The target is lysozyme from Callosobruchus maculatus (residues unprefixed): MAAPDKTAFRALAVYVMIAMVMSQEADQKCLGCICEAVSGCDTSSKCEGDKCGPYRISPAYWADAGKPTVNGESPDGATAYTNCVSDKSCAGSAVKAYMAKYKKDCNGDGVIDCDDFILIHLFGGDACTEHKLPGAVESRYEKCMKG

Starting antibody Fv (heavy chain H:, light chain L:, each numbered sequentially): VH: EVQLQESGPSLVKPSQTLSLTCSVTGDVEKILGLSWIRKFPGNKLEYMGYISDKDKIYYHPSLKSRISITRDTSKNQHYLQLSSVTTEDTATYYCANNGFKYWGEGTLVTVSA VL: DIVLTQSPATLSVTPGDSVSLSCRASQSVDKYLHWYQQKSHESPRLLIKYATTLESGIPSRFSGSGSGTDFTLSINSVETEDFGMYFCQQLDGRLRTFGGGTKLEIK

This is the structural model for those sequences.
Amino acid sequence: MAAPDKTAFRALAVYVMIAMVMSQEADQKCLGCICEAVSGCDTSSKCEGDKCGPYRISPAYWADAGKPTVNGESPDGATAYTNCVSDKSCAGSAVKAYMAKYKKDCNGDGVIDCDDFILIHLFGGDACTEHKLPGAVESRYEKCMKG
Amino acid sequence: EVQLQESGPSLVKPSQTLSLTCSVTGDVEKILGLSWIRKFPGNKLEYMGYISDKDKIYYHPSLKSRISITRDTSKNQHYLQLSSVTTEDTATYYCANNGFKYWGEGTLVTVSA
Amino acid sequence: DIVLTQSPATLSVTPGDSVSLSCRASQSVDKYLHWYQQKSHESPRLLIKYATTLESGIPSRFSGSGSGTDFTLSINSVETEDFGMYFCQQLDGRLRTFGGGTKLEIK
């Protein structure tokens, strides 16, 4: 009988749950710092070119993330993109979906973490290994990640 | 584009330290981190380790006691040192960026008495 | 340690043939697998990144498939410039190991 020791099984289960909670907190801090780095988390419906909202998400980015919507709105509706990227929660869901699809070790340190996610956010999954953060973005990002 | 170029001695005696430089020119902002790879006679490739743009370092476990990877960002240069070399360290040594799109031309280092 | 086993070791073909090269990992590497070509006296050339993404500037006759442990590089209608060594590399984590290679040679 190769059943795991009951004490060791319960300790592993607690460790897995603690790691999941810590991962969710890191995801929230990471999302907040990406937002801070690209816009100061400005909740207005401002756009810089075709990138809109507090996360500066383009229509193509939003589509690639699976076209999440606010309040069950049809993704094909005329306001679906604008409403989602202007809503911090919906835009954050788009960022998470985008990262799940394209996550990789962009900076070459052997770990996939927020340092990679902000590069993927700015440059896409293909080009993230070939770009450093712009100076002002990097400064805001690093300051946010420390606090 | 970015260019990578390895330089250093082509002949090293056993028990000495092999020291190589990788010089980065062109679009240097495209280099987030840099890896060292070597190719042995017989076409076997071995990943040696890396240094990231945040100075995070990883060494292949088989080399950990003998390898040092460092960089000087002001010179856009990365350095490999491999101590206590033997003839089994004879190989062509490459540097490559993260993403492994850009490789140096490679430099053959022969270890012999 | 993750071992990458490439097969066959040598593949002899006539230009115009279509071929497939295999890379098998001893444990899952998810999508984190690259394919390279290396001709004599040249540096490795990245062909396919992350199992399926064709690198910019690589001819469309090259394609990659697979995930987890079983990966394939396909060359549709081999051209004379395609002969040489082909390597896979896994990038799942810090240890980035290479396969032993497949030599593609003219029949």
């Amino acid at each position: 009988m190769a059943a795991p020791d009951k004490t060791a099984f319960r300790a592993l289960a607690v460790y897995v749950m603690i790691a999941m909670v810590m991962s969710q907190e890191a995801d929230q801090k990471c999302l907040g710092c990406i937002c801070e780095a690209v816009s100061g988390c400005d909740t207005s419906s401002k756009c810089e070119g075709d990138k809109c909202g507090p996360y500066r998400i383009s229509p193509a980015y939003w589509a690639d993330a699976g076209k999440p919507t606010v309040n069950g709105e049809s993704p094909d509706g005329a306001t679906a993109y604008t409403n989602c990227v202007s809503d911090k929660s919906c835009a954050g869901s788009a960022v998470k979906a985008y990262m799940a699809k394209y996550k990789k070790d962009c900076n070459g340190d052997g770990v996939i973490d927020c340092d990679d996610f902000i590069l993927i956010h700015l440059f896409g999954g293909d080009a993230c290994t070939e770009h450093k953060l712009p100076g002002a973005v990097e400064s805001r990002y690093e300051k946010c990640m420390k606090g | 584009e970015v260019q990578l170029q390895e330089s250093g001695p082509s002949l090293v005696k056993p028990s000495q330290t092999l020291s190589l430089t990788c010089s980065v020119t062109g679009d240097v902002e495209k280099i987030l981190g840099l890896s060292w790879i070597r190719k042995f006679p017989g076409n076997k490739l071995e990943y040696m380790g890396y240094i990231s743009d945040k100075d995070k370092i990883y060494y292949h476990p088989s080399l950990k006691s003998r390898i040092s990877i460092t960089r000087d960002t002001s010179k856009n240069q990365h350095y490999l040192q491999l101590s206590s070399v033997t003839t089994e360290d004879t190989a062509t040594y490459y540097c490559a960026n993260n993403g492994f799109k850009y490789w140096g031309e490679g430099t053959l280092v022969t270890v012999s008495a | 340690d993750i071992v990458l086993t490439q097969s066959p070791a040598t593949l002899s073909v006539t230009p115009g043939d279509s071929v497939s090269l295999s890379c098998r990992a001893s444990q899952s590497v998810d999508k984190y697998l690259h394919w390279y070509q290396q001709k004599s006296h040249e540096s490795p050339r990245l062909l396919i990144k992350y199992a399926t993404t064709l690198e910019s500037g690589i001819p469309s006759r090259f394609s990659g498939s697979g995930s987890g442990t079983d990966f394939t590089l396909s060359i549709n209608s081999v051209e004379t410039e395609d002969f040489g060594m082909y390597f896979c590399q896994q990038l799942d984590g810090r240890l980035r190991t290479f396969g032993g290679g497949t030599k593609l040679e003219i029949k």

All structures and binding effects here are computed predictions, not experimental measurements.

## Variant 1

Should we expect H:L32->F/H:D53->Y/L:E55->L/L:D92->L to leave binding intact, or change it? The prediction is a large change for the worse, so the starting design remains the running best.

H:L32 originally rests against N107, T129, H131 and K132, where a rigid phenyl ring may be too bulky. H:D53 and L:D92 make little or no contact, and replacing L:E55 removes a negative charge near E130, which ought to help. The variant cannot be placed reliably on the target, so crowding is only a guess.

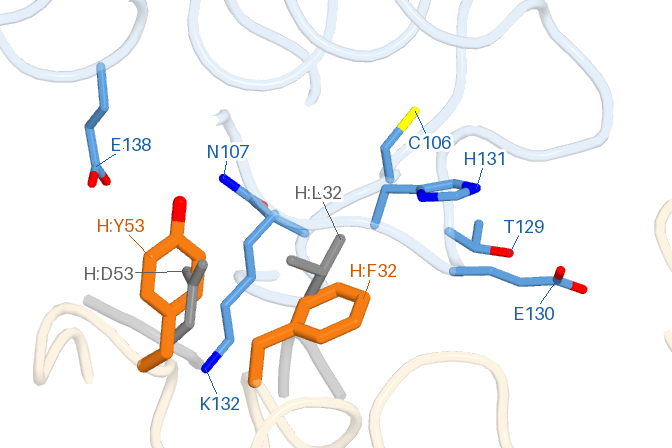
H:L32->F and H:D53->Y near N107, T129 to K132 and E138, with old side chains gray, new ones orange and target residues blue. The close-ups each come from a single predicted structure, whose polar contacts are dashed; a bond that most other predictions lack is treated as absent in the text.

## Variant 2

What happens when the binder carries H:G99->L/L:Y50->E/L:T53->R/L:R96->I? Predicted binding deteriorates sharply.

Isoleucine cannot keep the salt bridge from L:R96 to D105, and glutamate removes the L:Y50 ring that lies against K104. H:G99 and L:T53, which only graze T129 and D126 respectively, both grow larger. No dependable structure emerges to separate these effects.

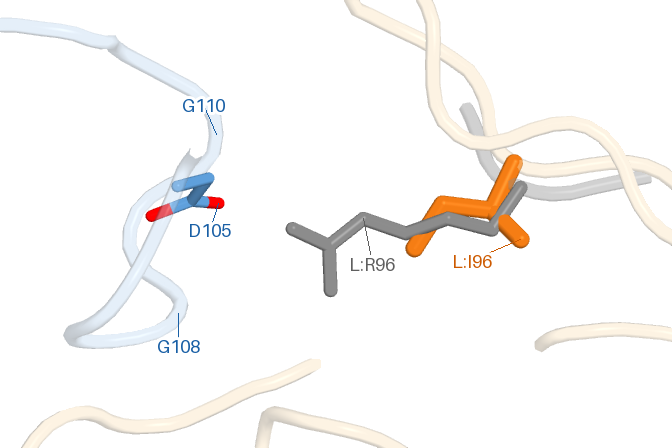
L:R96->I, overlaid on the earlier design's pose, beside D105, G108 and G110.

## Variant 3

Can H:K30->R/H:Y50->F/H:K101->R/H:Y102->F out-bind the running best? Yes, it is predicted to, and it becomes the new running best.

Three replacements surround E130. H:R30 adds a salt bridge where lysine only packed, H:R101 preserves an existing bridge, and H:F102 trades a hydrogen bond for packing. H:F50 stays against G108 and D109 but gives up tyrosine's hydrogen bonds to the D109 and G110 backbone. Better charge pairing at E130 plausibly explains the gain, though no replacement is tested alone.

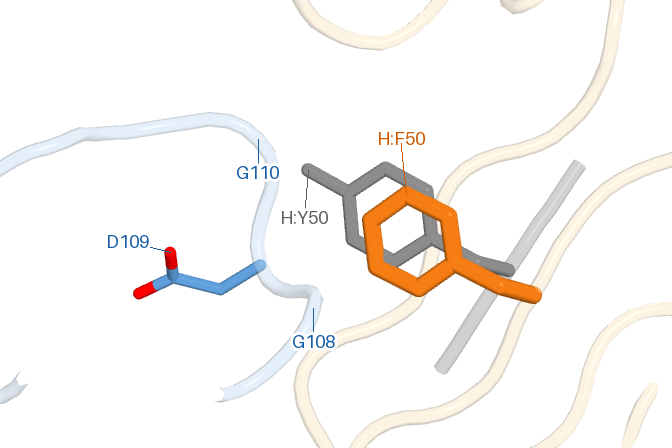
H:Y50->F beside G108, D109 and G110.

## Variant 4

Does H:I31->Y/H:F50->L/H:R101->D weaken or strengthen binding? It greatly weakens modelled binding.

Aspartate puts a negative charge where H:R101 pairs with E130, probably turning attraction into repulsion. Leucine removes the flat ring covering G108 and D109, while tyrosine enlarges H:I31, which only brushes K132. The new contacts are too uncertain to describe.

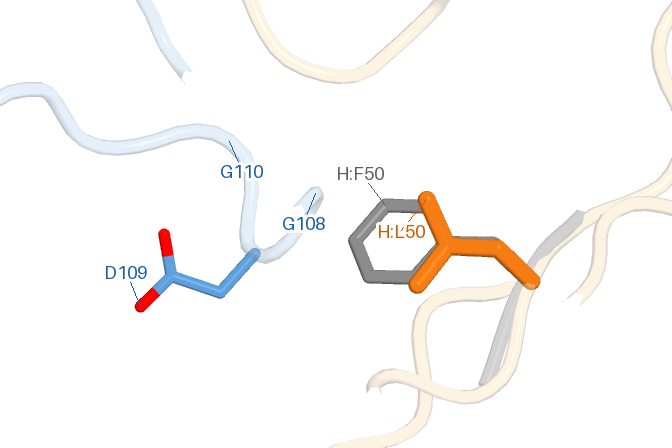
H:F50->L, superimposed on the earlier design's pose, with G108, D109 and G110.

## Variant 5

Is L:K49->N/L:R94->M/L:R96->Q a stronger binder? No, it is predicted to be weaker.

L:Q96 loses the D105 salt bridge and finds no lasting contact. L:M94 packs against D109 as well as G110, and L:N49 stays peripheral. Elsewhere, H:R101 gains bonds to D126 and T129, but H:F50 loses D109 and L:Y32 loses its hydrogen bond to the K103 backbone. Removing positive charge beside the acidic D105 to D109 loop is a likely cost.

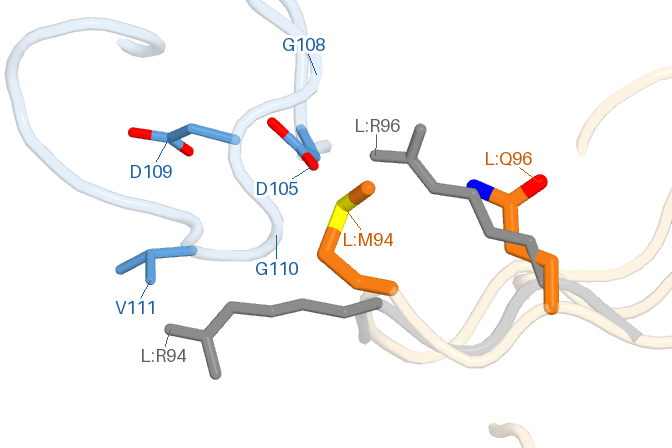
L:R94->M and L:R96->Q with D105 and G108 to V111.

## Variant 6

After H:D53->N/L:R96->A, does binding go down? Yes, computed binding falls steeply.

H:D53 hardly reaches K132, whereas L:R96 forms a salt bridge with D105 that alanine cannot make. Losing that long, charged side chain is the likelier cause, but the variant has no trustworthy bound structure to confirm it.

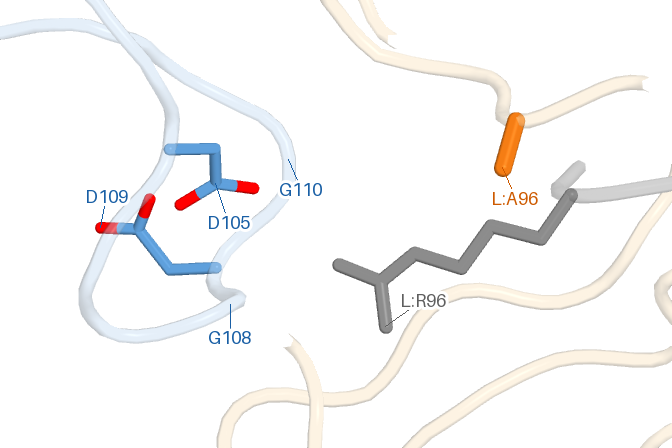
L:R96->A near D105 and G108 to G110.

## Variant 7

Should we expect H:L32->H/H:D53->E/L:K31->W/L:R96->N to preserve binding, or alter it? Expect it to alter binding, much for the worse.

Asparagine again removes the partner of D105. Histidine brings a polar ring to where H:L32 nestles against N107 and T129 to K132, and bulky tryptophan replaces L:K31, a hydrogen-bond partner of the K101 backbone. How the variant sits on the target is unresolved, so the blame cannot be divided.

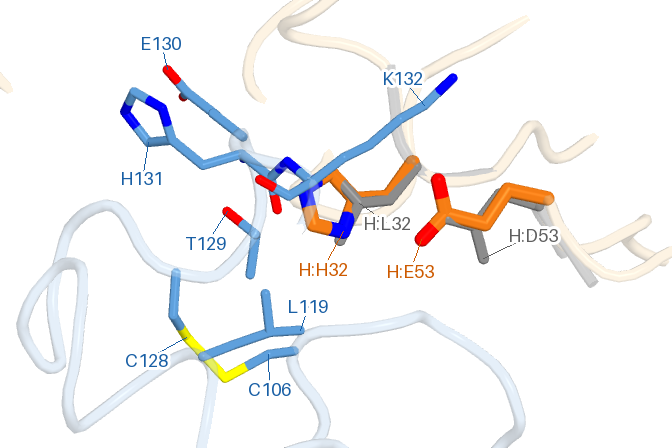
H:L32->H and H:D53->E, overlaid on the earlier design's pose, near C106 and C128 to K132.

## Variant 8

What happens to binding with H:L32->V/H:K54->Y/L:K49->H? It is predicted to deteriorate badly.

H:V32 touches the same residues as leucine, and L:H49 remains marginal at D126. The clear difference is at H:54, where lysine's salt bridges to E138 and E142 give way to a tyrosine that hydrogen-bonds to E138 and leans on N107. This suggests that the two glutamates, a helical turn apart, favor a positive partner over a neutral one.

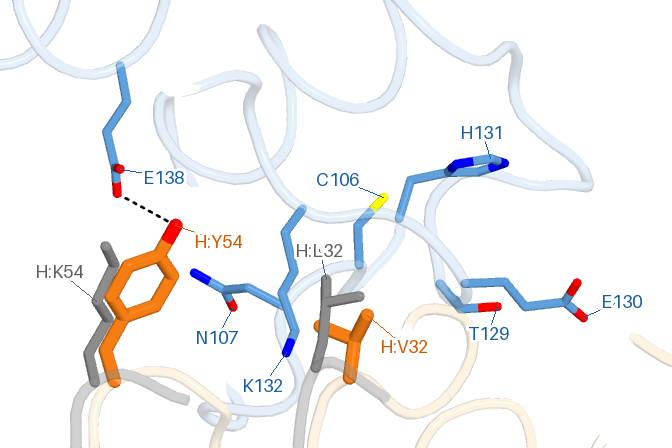
H:L32->V and H:K54->Y with N107, T129 to K132 and E138.

## Variant 9

Can H:L32->S/H:F50->H/H:N98->L out-bind the running best? No, in the prediction it falls far short.

H:N98 sits against G108 and hydrogen-bonds to the C106 backbone, a bond leucine's side chain cannot form. Serine offers less packing surface than H:L32, and histidine makes the ring over G108 and D109 smaller and more polar. Any of these could matter, since the bound arrangement is uncertain.

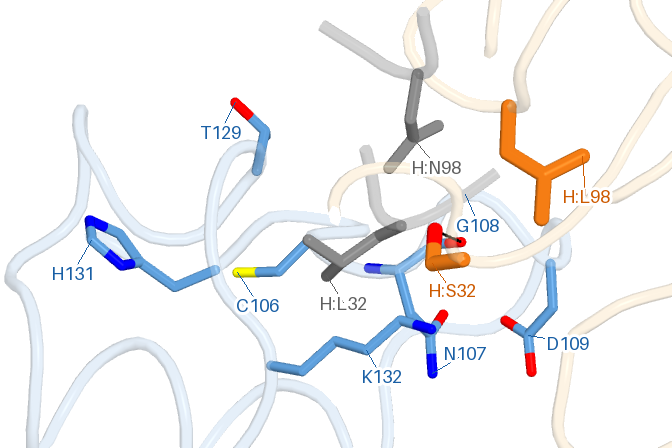
H:L32->S and H:N98->L near C106 to D109, T129, H131 and K132.

## Variant 10

Does H:N98->L/L:Y32->R strengthen or weaken binding? It weakens predicted binding severely.

The amide that reaches C106 is gone again. So is L:Y32, which hydrogen-bonds to the K103 backbone and packs against K104 and I112. An arginine there may be repelled by the two lysines, although no reliable structure shows where it goes.

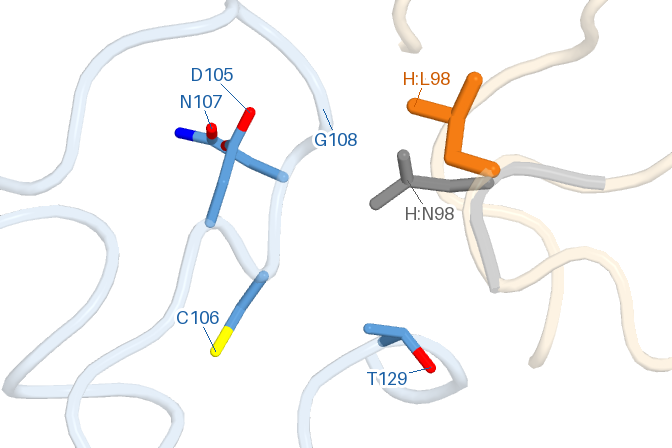
H:N98->L beside D105 to G108 and T129.

## Variant 11

Is H:L32->T/L:Y50->W a stronger binder? Yes, it is modelled as stronger, and both replacements join the running best.

H:T32 keeps the packing against E130, H131 and K132, gives up N107, and adds a hydrogen bond to the T129 backbone. Threonine combines a hydroxyl, which valine lacks, with a methyl group, which serine lacks, and that may suit this loop. L:W50 lays a larger ring against K104. Either replacement could supply the gain, which comes despite lost packing from H:R30 to E130 and from H:F50 and H:K56 to D109.

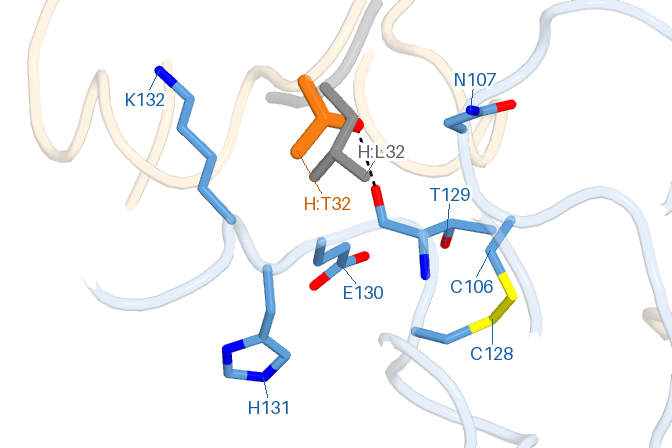
H:L32->T with C106, N107 and C128 to K132.

## Variant 12

After H:F50->L/L:K31->W, does binding drop? Yes, it is expected to drop a long way.

H:L50 scarcely reaches G108, where phenylalanine packs. Glycine leaves its backbone exposed, and a flat ring probably covers it better than a branched chain. L:W31 gains packing against K103 but loses the hydrogen bond to the K101 backbone, so both replacements may contribute.

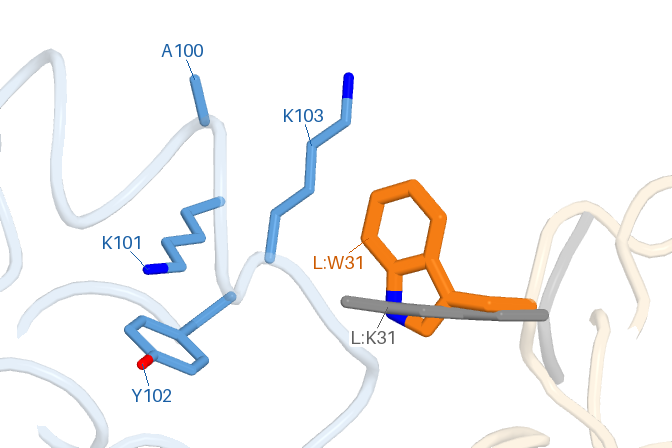
L:K31->W beside A100 to K103.

## Variant 13

Should we expect H:R30->F/H:D53->W/L:W50->Y to leave binding intact, or change it? Predicted binding stays about level, and the running best is kept.

H:F30 loses the salt bridge to E130. H:W53 packs against K132 as aspartate does, L:Y50 still meets K104, and H:N98 gains a hydrogen bond to the T129 backbone. Gains and losses may cancel, or each may simply be small.

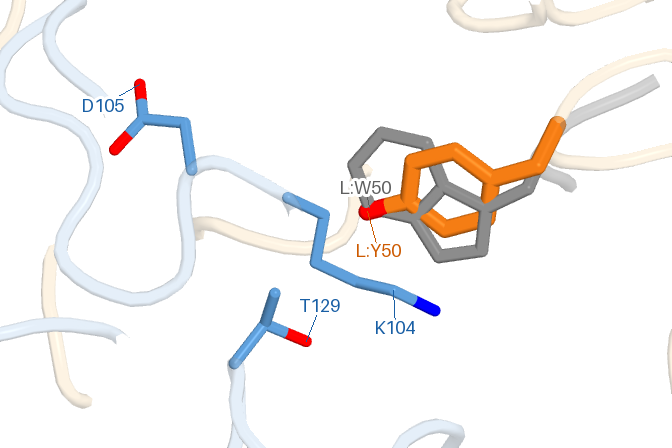
L:W50->Y with K104, D105 and T129.

## Variant 14

What happens when the binder carries H:R101->H/L:Y32->I/L:K49->L? Computed binding deteriorates greatly.

H:H101 holds E130 through a hydrogen bond and packing instead of a salt bridge. L:I32 merely skims K103 and K104, losing tyrosine's backbone bond and its contact with I112, while L:L49 stays marginal at D126. L:K31 and L:R94 also lose their bonds to the target's backbone, and H:T32 slips off E130. A new salt bridge from H:K56 to D115 apparently cannot offset this loosening.

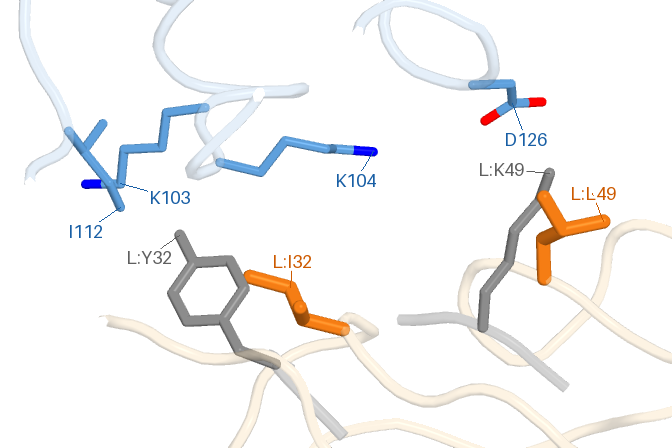
L:Y32->I and L:K49->L near K103, K104, I112 and D126.

## Variant 15

Can H:D53->Y/H:F102->Y/L:R96->K out-bind the running best? Yes, by prediction it can, and all three replacements are kept.

H:Y53 still packs against K132 and adds a hydrogen bond to E138, while H:Y102, like phenylalanine, only brushes E130. L:K96 keeps arginine's hydrogen bond to the G108 backbone but loses the packing there and the D105 salt bridge, so that bridge appears dispensable. H:N98 gains a bond to the T129 backbone. The new hydrogen bonds may explain the gain, though none is isolated.

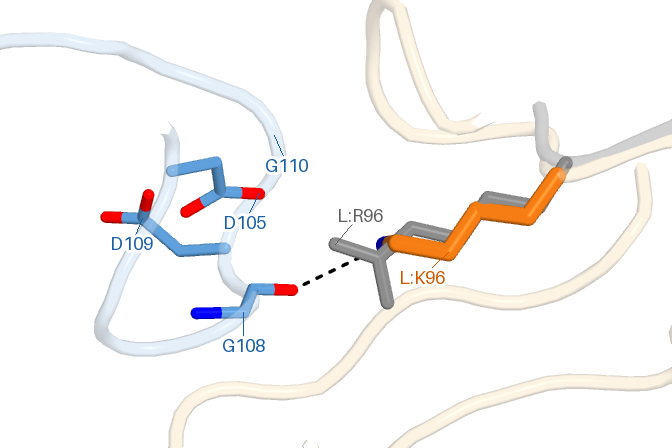
L:R96->K beside D105 and G108 to G110.

## What the predictions favor

The overall best is variant 15, which builds on variants 3 and 11 and is predicted to bind far better than the start: VH: EVQLQESGPSLVKPSQTLSLTCSVTGDVERITGLSWIRKFPGNKLEYMGFISYKDKIYYHPSLKSRISITRDTSKNQHYLQLSSVTTEDTATYYCANNGFRYWGEGTLVTVSA VL: DIVLTQSPATLSVTPGDSVSLSCRASQSVDKYLHWYQQKSHESPRLLIKWATTLESGIPSRFSGSGSGTDFTLSINSVETEDFGMYFCQQLDGRLKTFGGGTKLEIK

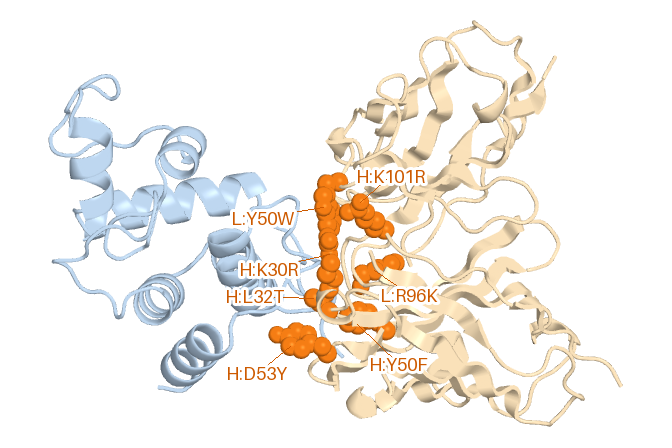
The final complex, with the target pale blue, the binder pale orange and side chains that differ from the start as orange spheres.

The predictions favor positive side chains facing the target's acids: H:K54 at E138 and E142, H:K56 at D109 and D115, and H:R30 at E130, though the last appears replaceable. H:E29 pairs in the opposite sense with K132. They also favor keeping H:101 and L:96 positive, even though neither forms a salt bridge in the final design.

Aromatic rings suit the glycine and lysine surfaces: H:F50 on G108, H:Y53 on K132, L:Y32 across K103, K104 and I112, and tryptophan or tyrosine at L:50 on K104. Exposed backbone favors hydrogen-bonding partners, with compact H:T32 at T129, H:N98 at C106 and T129, and the longer L:K31, L:R94 and L:K96 at K101, D109 and G108 respectively.

The predictions argue against neutralizing H:54, H:101 or L:96, reversing the charge at H:101, removing the ring at H:50 or L:32, putting a ring at H:32, or placing leucine at H:98. Each of these is tried only alongside other replacements, so the warnings are inferences from combinations.